# Fitting a nanobody to Contactin-4

The surface we are looking at is a stretch of strands and connecting loops on a fibronectin type-III domain of human Contactin-4. The starting nanobody covered a serine-rich loop, neighboring aromatic side chains and a hydrophobic patch bordered by acidic residues.

Here is the target: PPSQPPGNIIWNSSDSKIILNWDQVKALDNESEVKGYKVLYRWNRQSSTSVIETNKTSVELSLPFDEDYIIEIKPFSDGGDGSSSEQIRIPKISNA

And here is the starting nanobody: EVQLVESGGGLVQPGGSLTLSCAASGSTSGIQDMAWYRQAPGKKRELVAGIQIKKSAHYMDSVKGRFTISRDNAKNSVYLQMNSLRAEDTAVYYCAAQKGSDSKLTPYWGQGTLVTVSS

Modelled complex:
Amino acid sequence: PPSQPPGNIIWNSSDSKIILNWDQVKALDNESEVKGYKVLYRWNRQSSTSVIETNKTSVELSLPFDEDYIIEIKPFSDGGDGSSSEQIRIPKISNA
Amino acid sequence: EVQLVESGGGLVQPGGSLTLSCAASGSTSGIQDMAWYRQAPGKKRELVAGIQIKKSAHYMDSVKGRFTISRDNAKNSVYLQMNSLRAEDTAVYYCAAQKGSDSKLTPYWGQGTLVTVSS
């Protein structure tokens, strides 16, 4: 699986949606190519985690609940899920 | 494509109860989050309650303790139990859903169901 986590994760709000962008992960010489990314999000420490998969380096949360979100992004390949990014906290839209 | 159909709206007296239902049909695999929104005349649409596929729920402050969101994943349906209704709850209520494999699309919306709370 990819050993390098996605870097330079940025986010913005537009039209009551949260849009995330990150840098592409490049697989090391001994690793399978990155097939895509899993975006894991939850709104509190006790909630379940929701997952969005994409083959791009951008994703949209189109039904954000009015909560602070905790986000991690990890790449995946044929070898499995790679290293997750650091957690990103996105403040709820009512505070933005 | 996902189609969402709401039902259960109507006229109710203050203090009364209603249950709203929303059934998803079409290409429903991969639906993650579902939610109820409402829009009163002259106001912006607002999130009332949301629920994850693993059933963790979120509520707007003014409905906590009065409304309960639930879902039946086998039926791809979401429900809103509304108790202790107030005139301020009068609105068109919309069901919404987001798929987890769909990174660019707006959420799917139903047509809405009217709830009127009036003495």

Every structure and binding effect here was predicted, and none was measured. Numbering runs sequentially along each chain, without an antibody scheme. A script chose the changes and applied them to the best design so far, which we will call the template.

## 1. Q52->T/H58->N/Q98->L/L105->D

We begin with binder Q52, which hydrogen-bonded to target S48 and S50. H58 bonded to target E67, Q98 bonded to the target backbone around S62, and L105 grazed that stretch. The design came out far behind in the prediction. It had no reliable pose, so we cannot single out a cause.

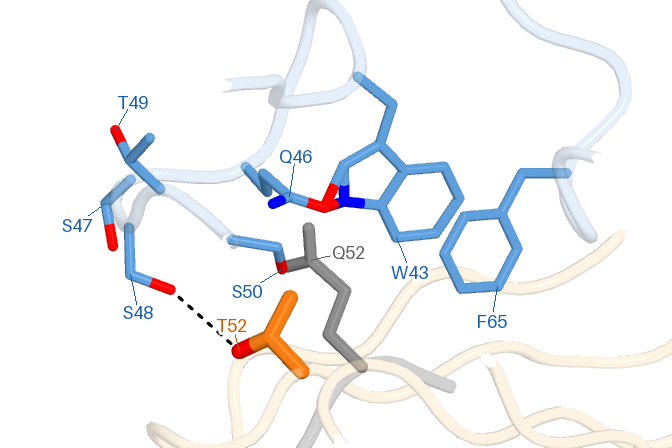
Q52->T, with the old side chain gray, the new one orange, and target residues including W43, S48 and S50 blue. In every panel, a dashed line is a polar contact in that particular model; some don't hold up in repeat predictions, and the text doesn't count them.

## 2. D33->Y/A35->L/I51->M/Q52->M

Binder D33 hydrogen-bonded to target Y41 and S50, Q52 held the serine-rich loop, and A35 and I51 brushed target F65. The prediction put this design far behind, without a dependable pose. Trading polar groups for hydrophobic bulk may have cost hydrogen bonds and crowded the interface.

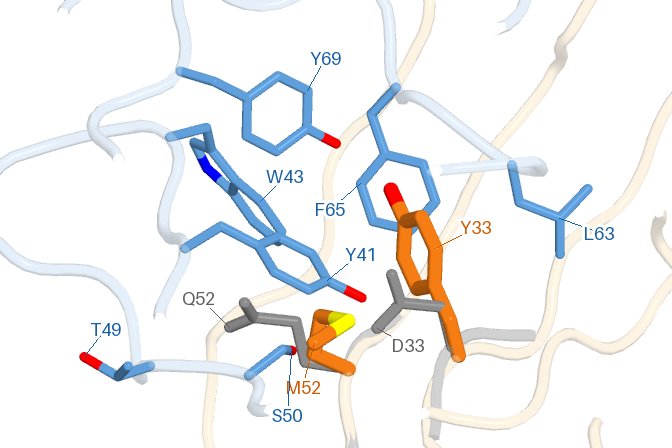
Q52->M and D33->Y laid onto the template's pose, near target Y41, W43 and S50.

## 3. A96->R/S103->F

In CDR3, A96 rested against target L63 and S103 against target V59. This pair came out behind in the prediction. The pose was uncertain, though a long, charged arginine plausibly suited the leucine poorly.

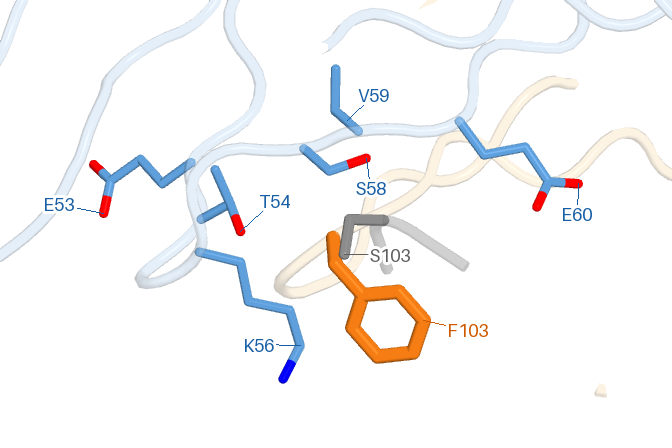
S103->F near target T54, V59 and E60.

## 4. H58->I/Q98->L

Binder H58 lay against target F65, D66 and E67, while Q98 hydrogen-bonded to target E60, S62 and L63. The design came out ahead in the prediction and became the template.

Notice that the nanobody shifted. I58 now met target W43 and Q46, L98 met target P64, and binder D33 also reached target W43, while framework contacts with target L63 and F65 disappeared. The hydrophobic pair probably favored a seat on the tryptophan and proline rings, though neither change was tested alone.

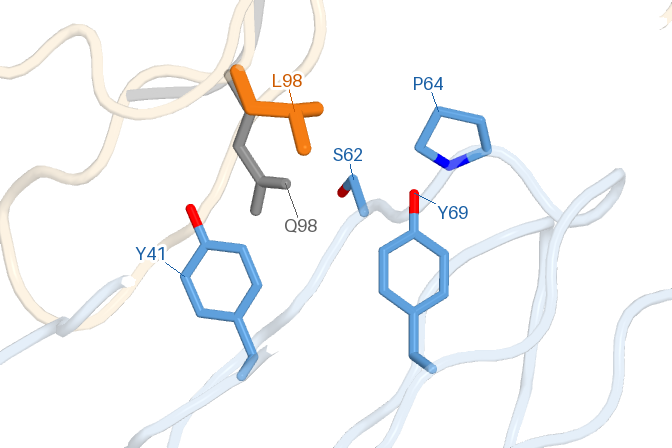
Q98->L near target S62 and P64, with the old binder laid onto the new pose.

## 5. Q52->N

After that shift, binder Q52 hydrogen-bonded to target Q46 and S48. Shortening it by one carbon brought the design out ahead in the prediction, and we carry it forward. N52 still bonded to target S48, binder A35 and L47 closed onto target W43, and K54 reached the backbone of target T49. The shorter amide probably let the surfaces sit closer.

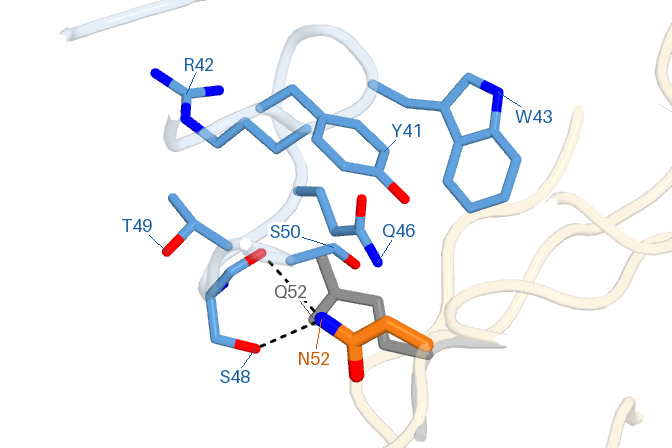
Q52->N beside target W43, Q46 and S48.

## 6. S56->R

Binder S56 hydrogen-bonded to target S47 and, through its backbone, to target Q46. Arginine came out behind in the prediction. It only skimmed the loop, and the salt bridge from binder R45 to target D66 vanished, as did packing by binder Y37. Its length may have nudged the nanobody out of position.

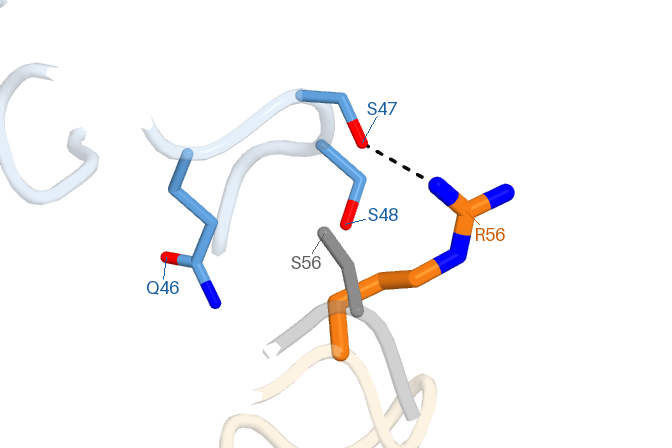
S56->R beside target Q46, S47 and S48.

## 7. G50->D/L98->I

Binder G50 lay just within reach of target W43, and L98 leaned on target P64. In the prediction, this design fell far behind. D50 pressed on target W43 and bonded to target Q46, I98 moved to target L63, and binder D33 and A35 lost their aromatic packing. A carboxylate against the tryptophan was probably costly, although the branching of isoleucine may also have mattered.

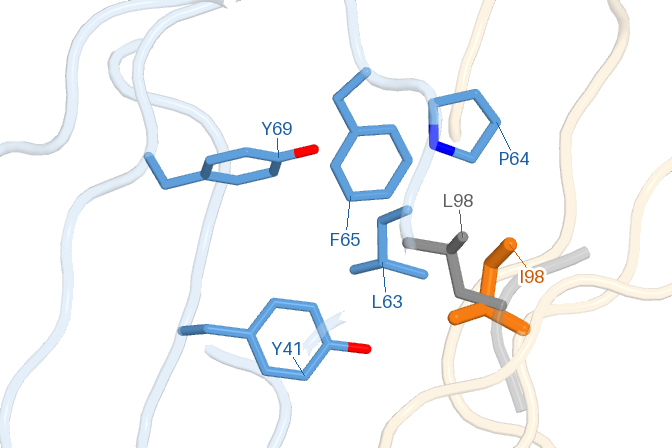
L98->I near target Y41, L63 and P64.

## 8. N52->H/L105->F

Binder N52 bonded to target S48, while L105 by now nestled among target Y41, I52, L61 and L63. The design came out behind in the prediction. F105 kept the same partners, but H52 moved its hydrogen bonds to target T49 and S50, and binder K54 and S56 lost bonds to that loop. This suggests the histidine ring was the more disruptive one.

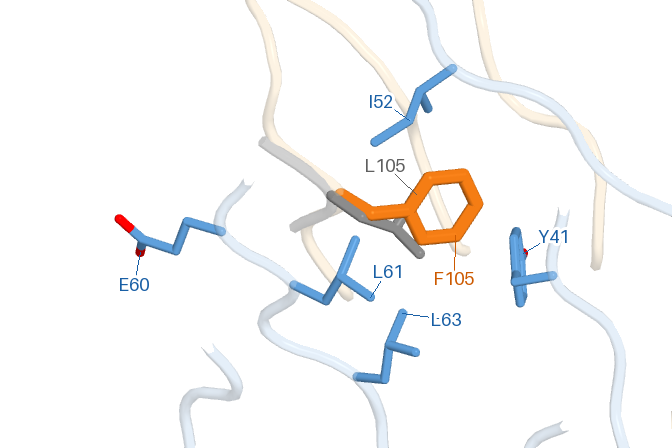
L105->F among target Y41, I52, L61 and L63.

## 9. N52->D/S103->G

Binder N52 held both the side chain and backbone of target S48, and S103 bonded to target T54 and E60. The prediction left this pair far behind. D52 gained target Q46 but lost the backbone bond, while G103 paired with the backbone of target E53 and E60. Aspartate lacks asparagine's hydrogen-bond donor, a likely source of the trouble.

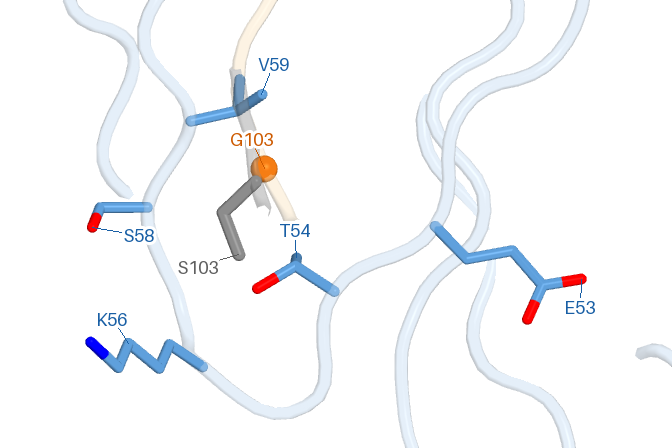
S103->G near target E53, T54 and V59.

## 10. S56->H/I58->W/L98->V/G100->I

Binder S56 bonded to target Q46 and S47, I58 touched target W43 and R45, L98 touched target P64, and G100 had no regular partner. This design landed far behind in the prediction. W58 stayed on target W43 and I100 found target I52, but H56 lost the loop bonds and V98 slipped to target L63. Added bulk in CDR2 may have unseated the nanobody.

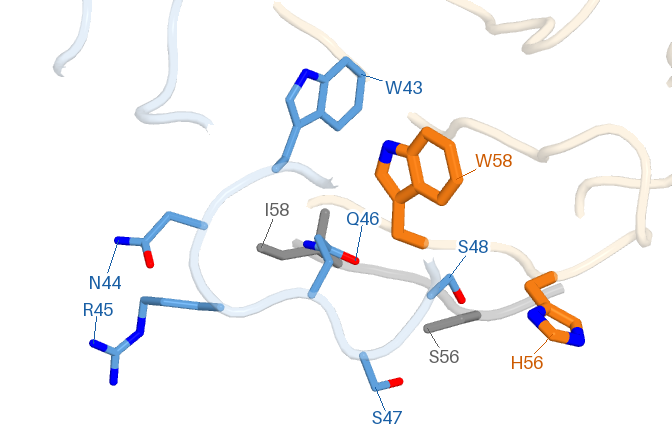
I58->W and S56->H beside target W43, Q46 and S48.

## 11. S56->T/L98->Q

Again, binder S56 held the target loop and L98 covered target P64. The design came out far behind in the prediction, with no trustworthy pose. Restoring glutamine probably removed useful hydrophobic contact, and threonine's extra methyl may have crowded the loop.

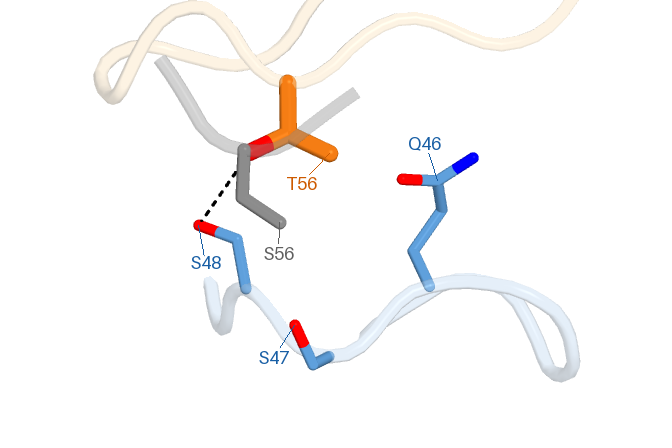
S56->T beside target Q46, S47 and S48.

## 12. Q32->N/I58->T

Binder Q32 only brushed target Y41, S50 and V51, while I58 lay on target W43 and R45. The prediction placed this design ahead, making it the template. N32 hydrogen-bonded to target Y41 and the V51 backbone. T58 stayed against target W43 and added a bond to the backbone of target N44. Both apparently put polar groups where the target could accept them.

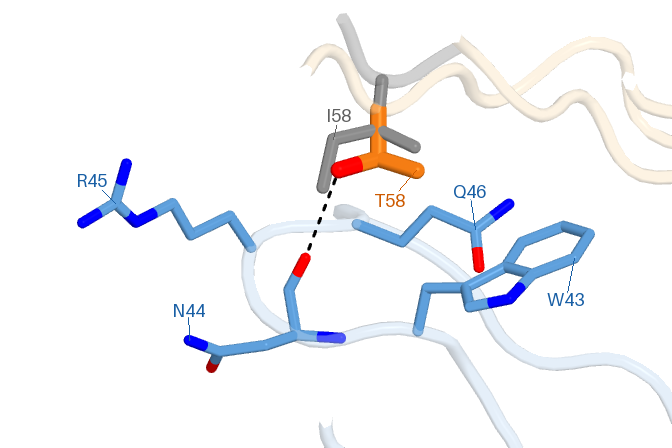
I58->T beside target W43, N44 and Q46.

## 13. I51->H/T58->I

Binder I51 scarcely reached target W43 and Q46, whereas T58 rested on both and bonded to target N44. This design finished behind in the prediction. H51 found no lasting partner, and I58 kept the packing without the hydrogen bond. That points to threonine's hydroxyl, though histidine may also have disturbed CDR2.

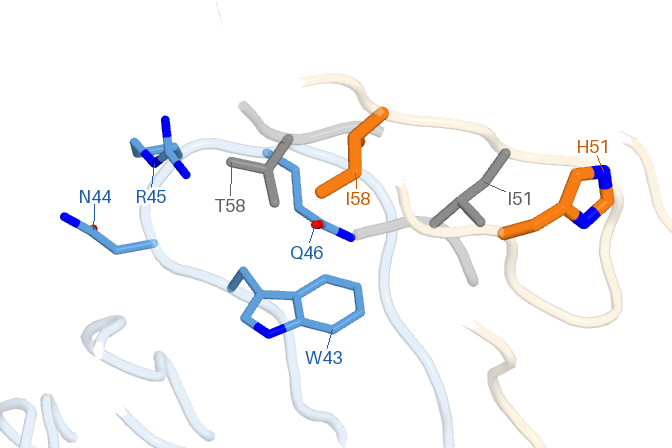
T58->I and I51->H near target W43, N44 and Q46.

## 14. D33->E/K54->E/G100->R/L105->R

Binder D33 bonded to target Y41 and S50, and K54 to target T49. G100 grazed target I52, and L105 filled the hydrophobic patch. The design came out far behind in the prediction. No convincing pose emerged, but putting arginine's charge into that patch is one plausible cause.

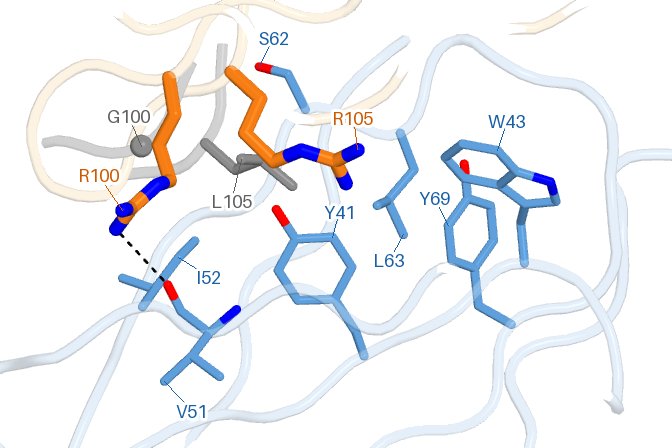
L105->R and G100->R near target Y41, I52 and L63.

## 15. K55->G

Binder K55 had no consistent contact with the target. Glycine came out about level in the prediction, so the template stayed. It found no partner either, suggesting that this side chain contributed little to the interface.

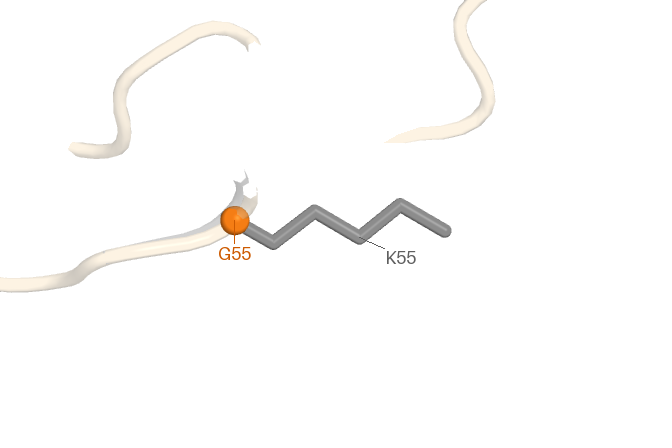
K55->G, with no target residue close enough to draw.

## 16. S103->G

Binder S103 hydrogen-bonded to target T54 and paired backbone to backbone with target E60. The prediction was roughly a tie, and the template kept its serine. Glycine exchanged the bond to target T54 for a backbone bond to target E53, apparently an even trade. Looking back, this makes N52->D the likelier culprit in design 9.

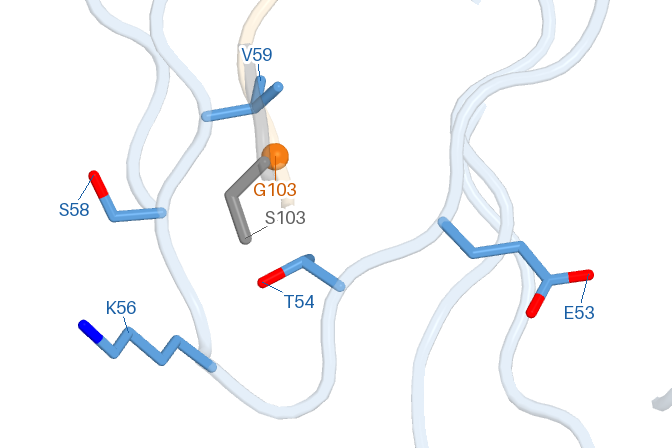
S103->G beside target E53, T54 and K56.

## 17. N52->V/K54->Q/S103->D/L105->V

Binder N52, K54 and S103 bonded to target S48, T49 and T54 respectively, and L105 occupied the hydrophobic patch. Together the changes came out far behind in the prediction. V105 kept its neighbors and D103 formed a salt bridge with target K56, but V52 and Q54 lost their hydrogen bonds. Those losses probably outweighed the new charge pair.

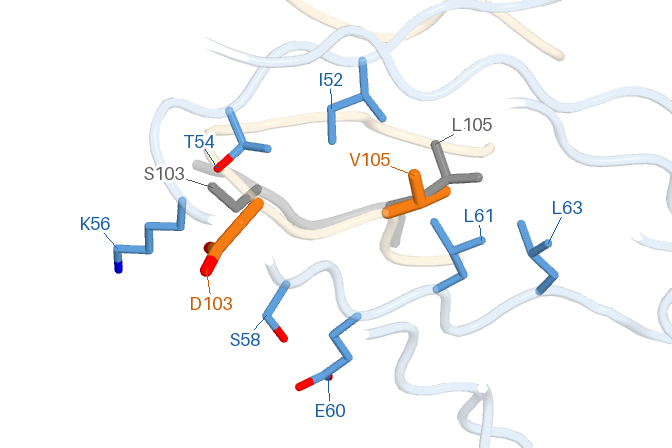
L105->V and S103->D near target I52, K56 and L63.

## 18. G100->A/S101->T/D102->I/S103->G

Along CDR3, G100 grazed target I52, S101 and D102 had no stable partners, and S103 bonded to target T54 and E60. This design came out ahead in the prediction and took over as the template.

G103 paired with the backbone of target E53 and E60, and binder N32 settled against target S50. The other new residues only skimmed the target from V51 to N55, so the contacts explain little. Removing binder D102's negative charge near target E53 may have helped.

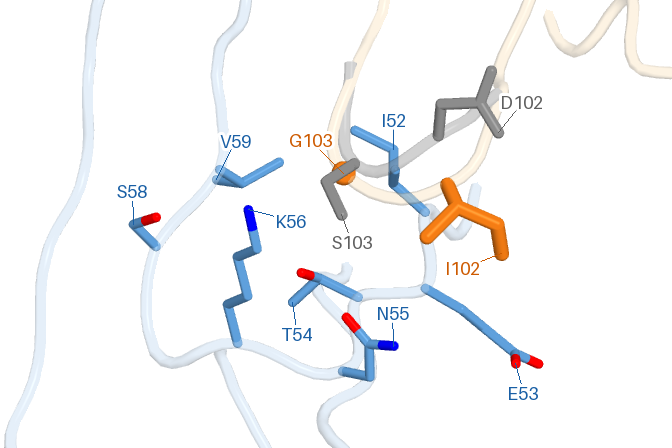
S103->G and D102->I beside target E53, T54 and N55.

## 19. N32->Q/G103->S

Binder N32 bonded to target Y41 and V51, and G103 to target E53 and E60. Restoring the original residues put the design behind in the prediction. S103 kept the backbone pairing and regained target T54, whereas Q32 lost its hydrogen bonds. Since serine and glycine were about level in design 16, the longer amide at position 32 was probably responsible.

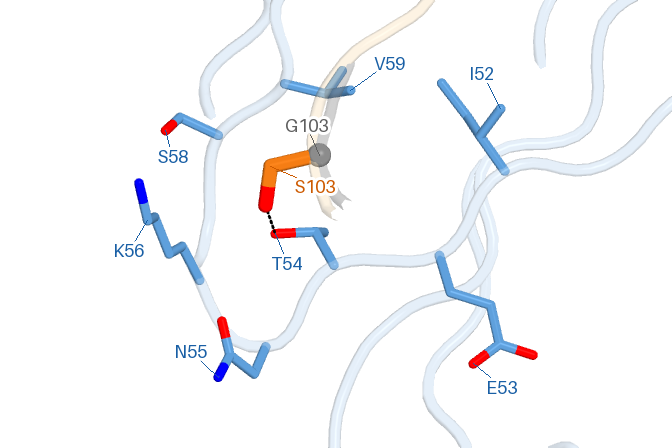
G103->S beside target E53, T54 and V59.

## What the predictions favor

Design 18 was the best overall, far ahead of the starting nanobody in the prediction and with a confidently modelled interface. It carried Q32->N/Q52->N/H58->T/Q98->L/G100->A/S101->T/D102->I/S103->G.

Here is its sequence: EVQLVESGGGLVQPGGSLTLSCAASGSTSGINDMAWYRQAPGKKRELVAGINIKKSATYMDSVKGRFTISRDNAKNSVYLQMNSLRAEDTAVYYCAALKATIGKLTPYWGQGTLVTVSS

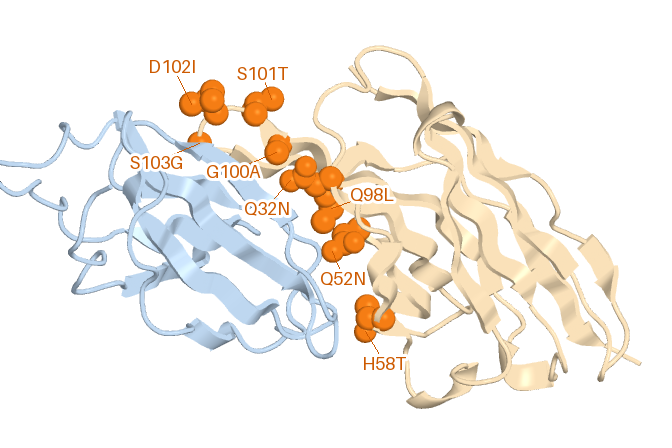
The final complex, with the target pale blue, the binder pale orange and side chains that differ from the start as orange spheres.

So what did this target want? Along its stretch from Y41 to V51, the predictions favored short polar side chains at binder N32, D33, N52, S56 and T58, several of them bonding to the target backbone. Target W43 sat among binder D33, A35, L47, T58 and L98. In CDR3, they favored leucines, with L98 on target P64 and L105 in the patch of target Y41, I52, L61 and L63. Binder positions 103 and 105 paired with the target backbone, and either glycine or serine served at 103. The framework added a salt bridge from binder R45 to target D66.

Most changes came in groups, so the cautions are inferences. The predictions favored avoiding bulk at binder positions 52 and 56, longer amides at 32 and 52, and new charges against the target's tryptophan or hydrophobic patch.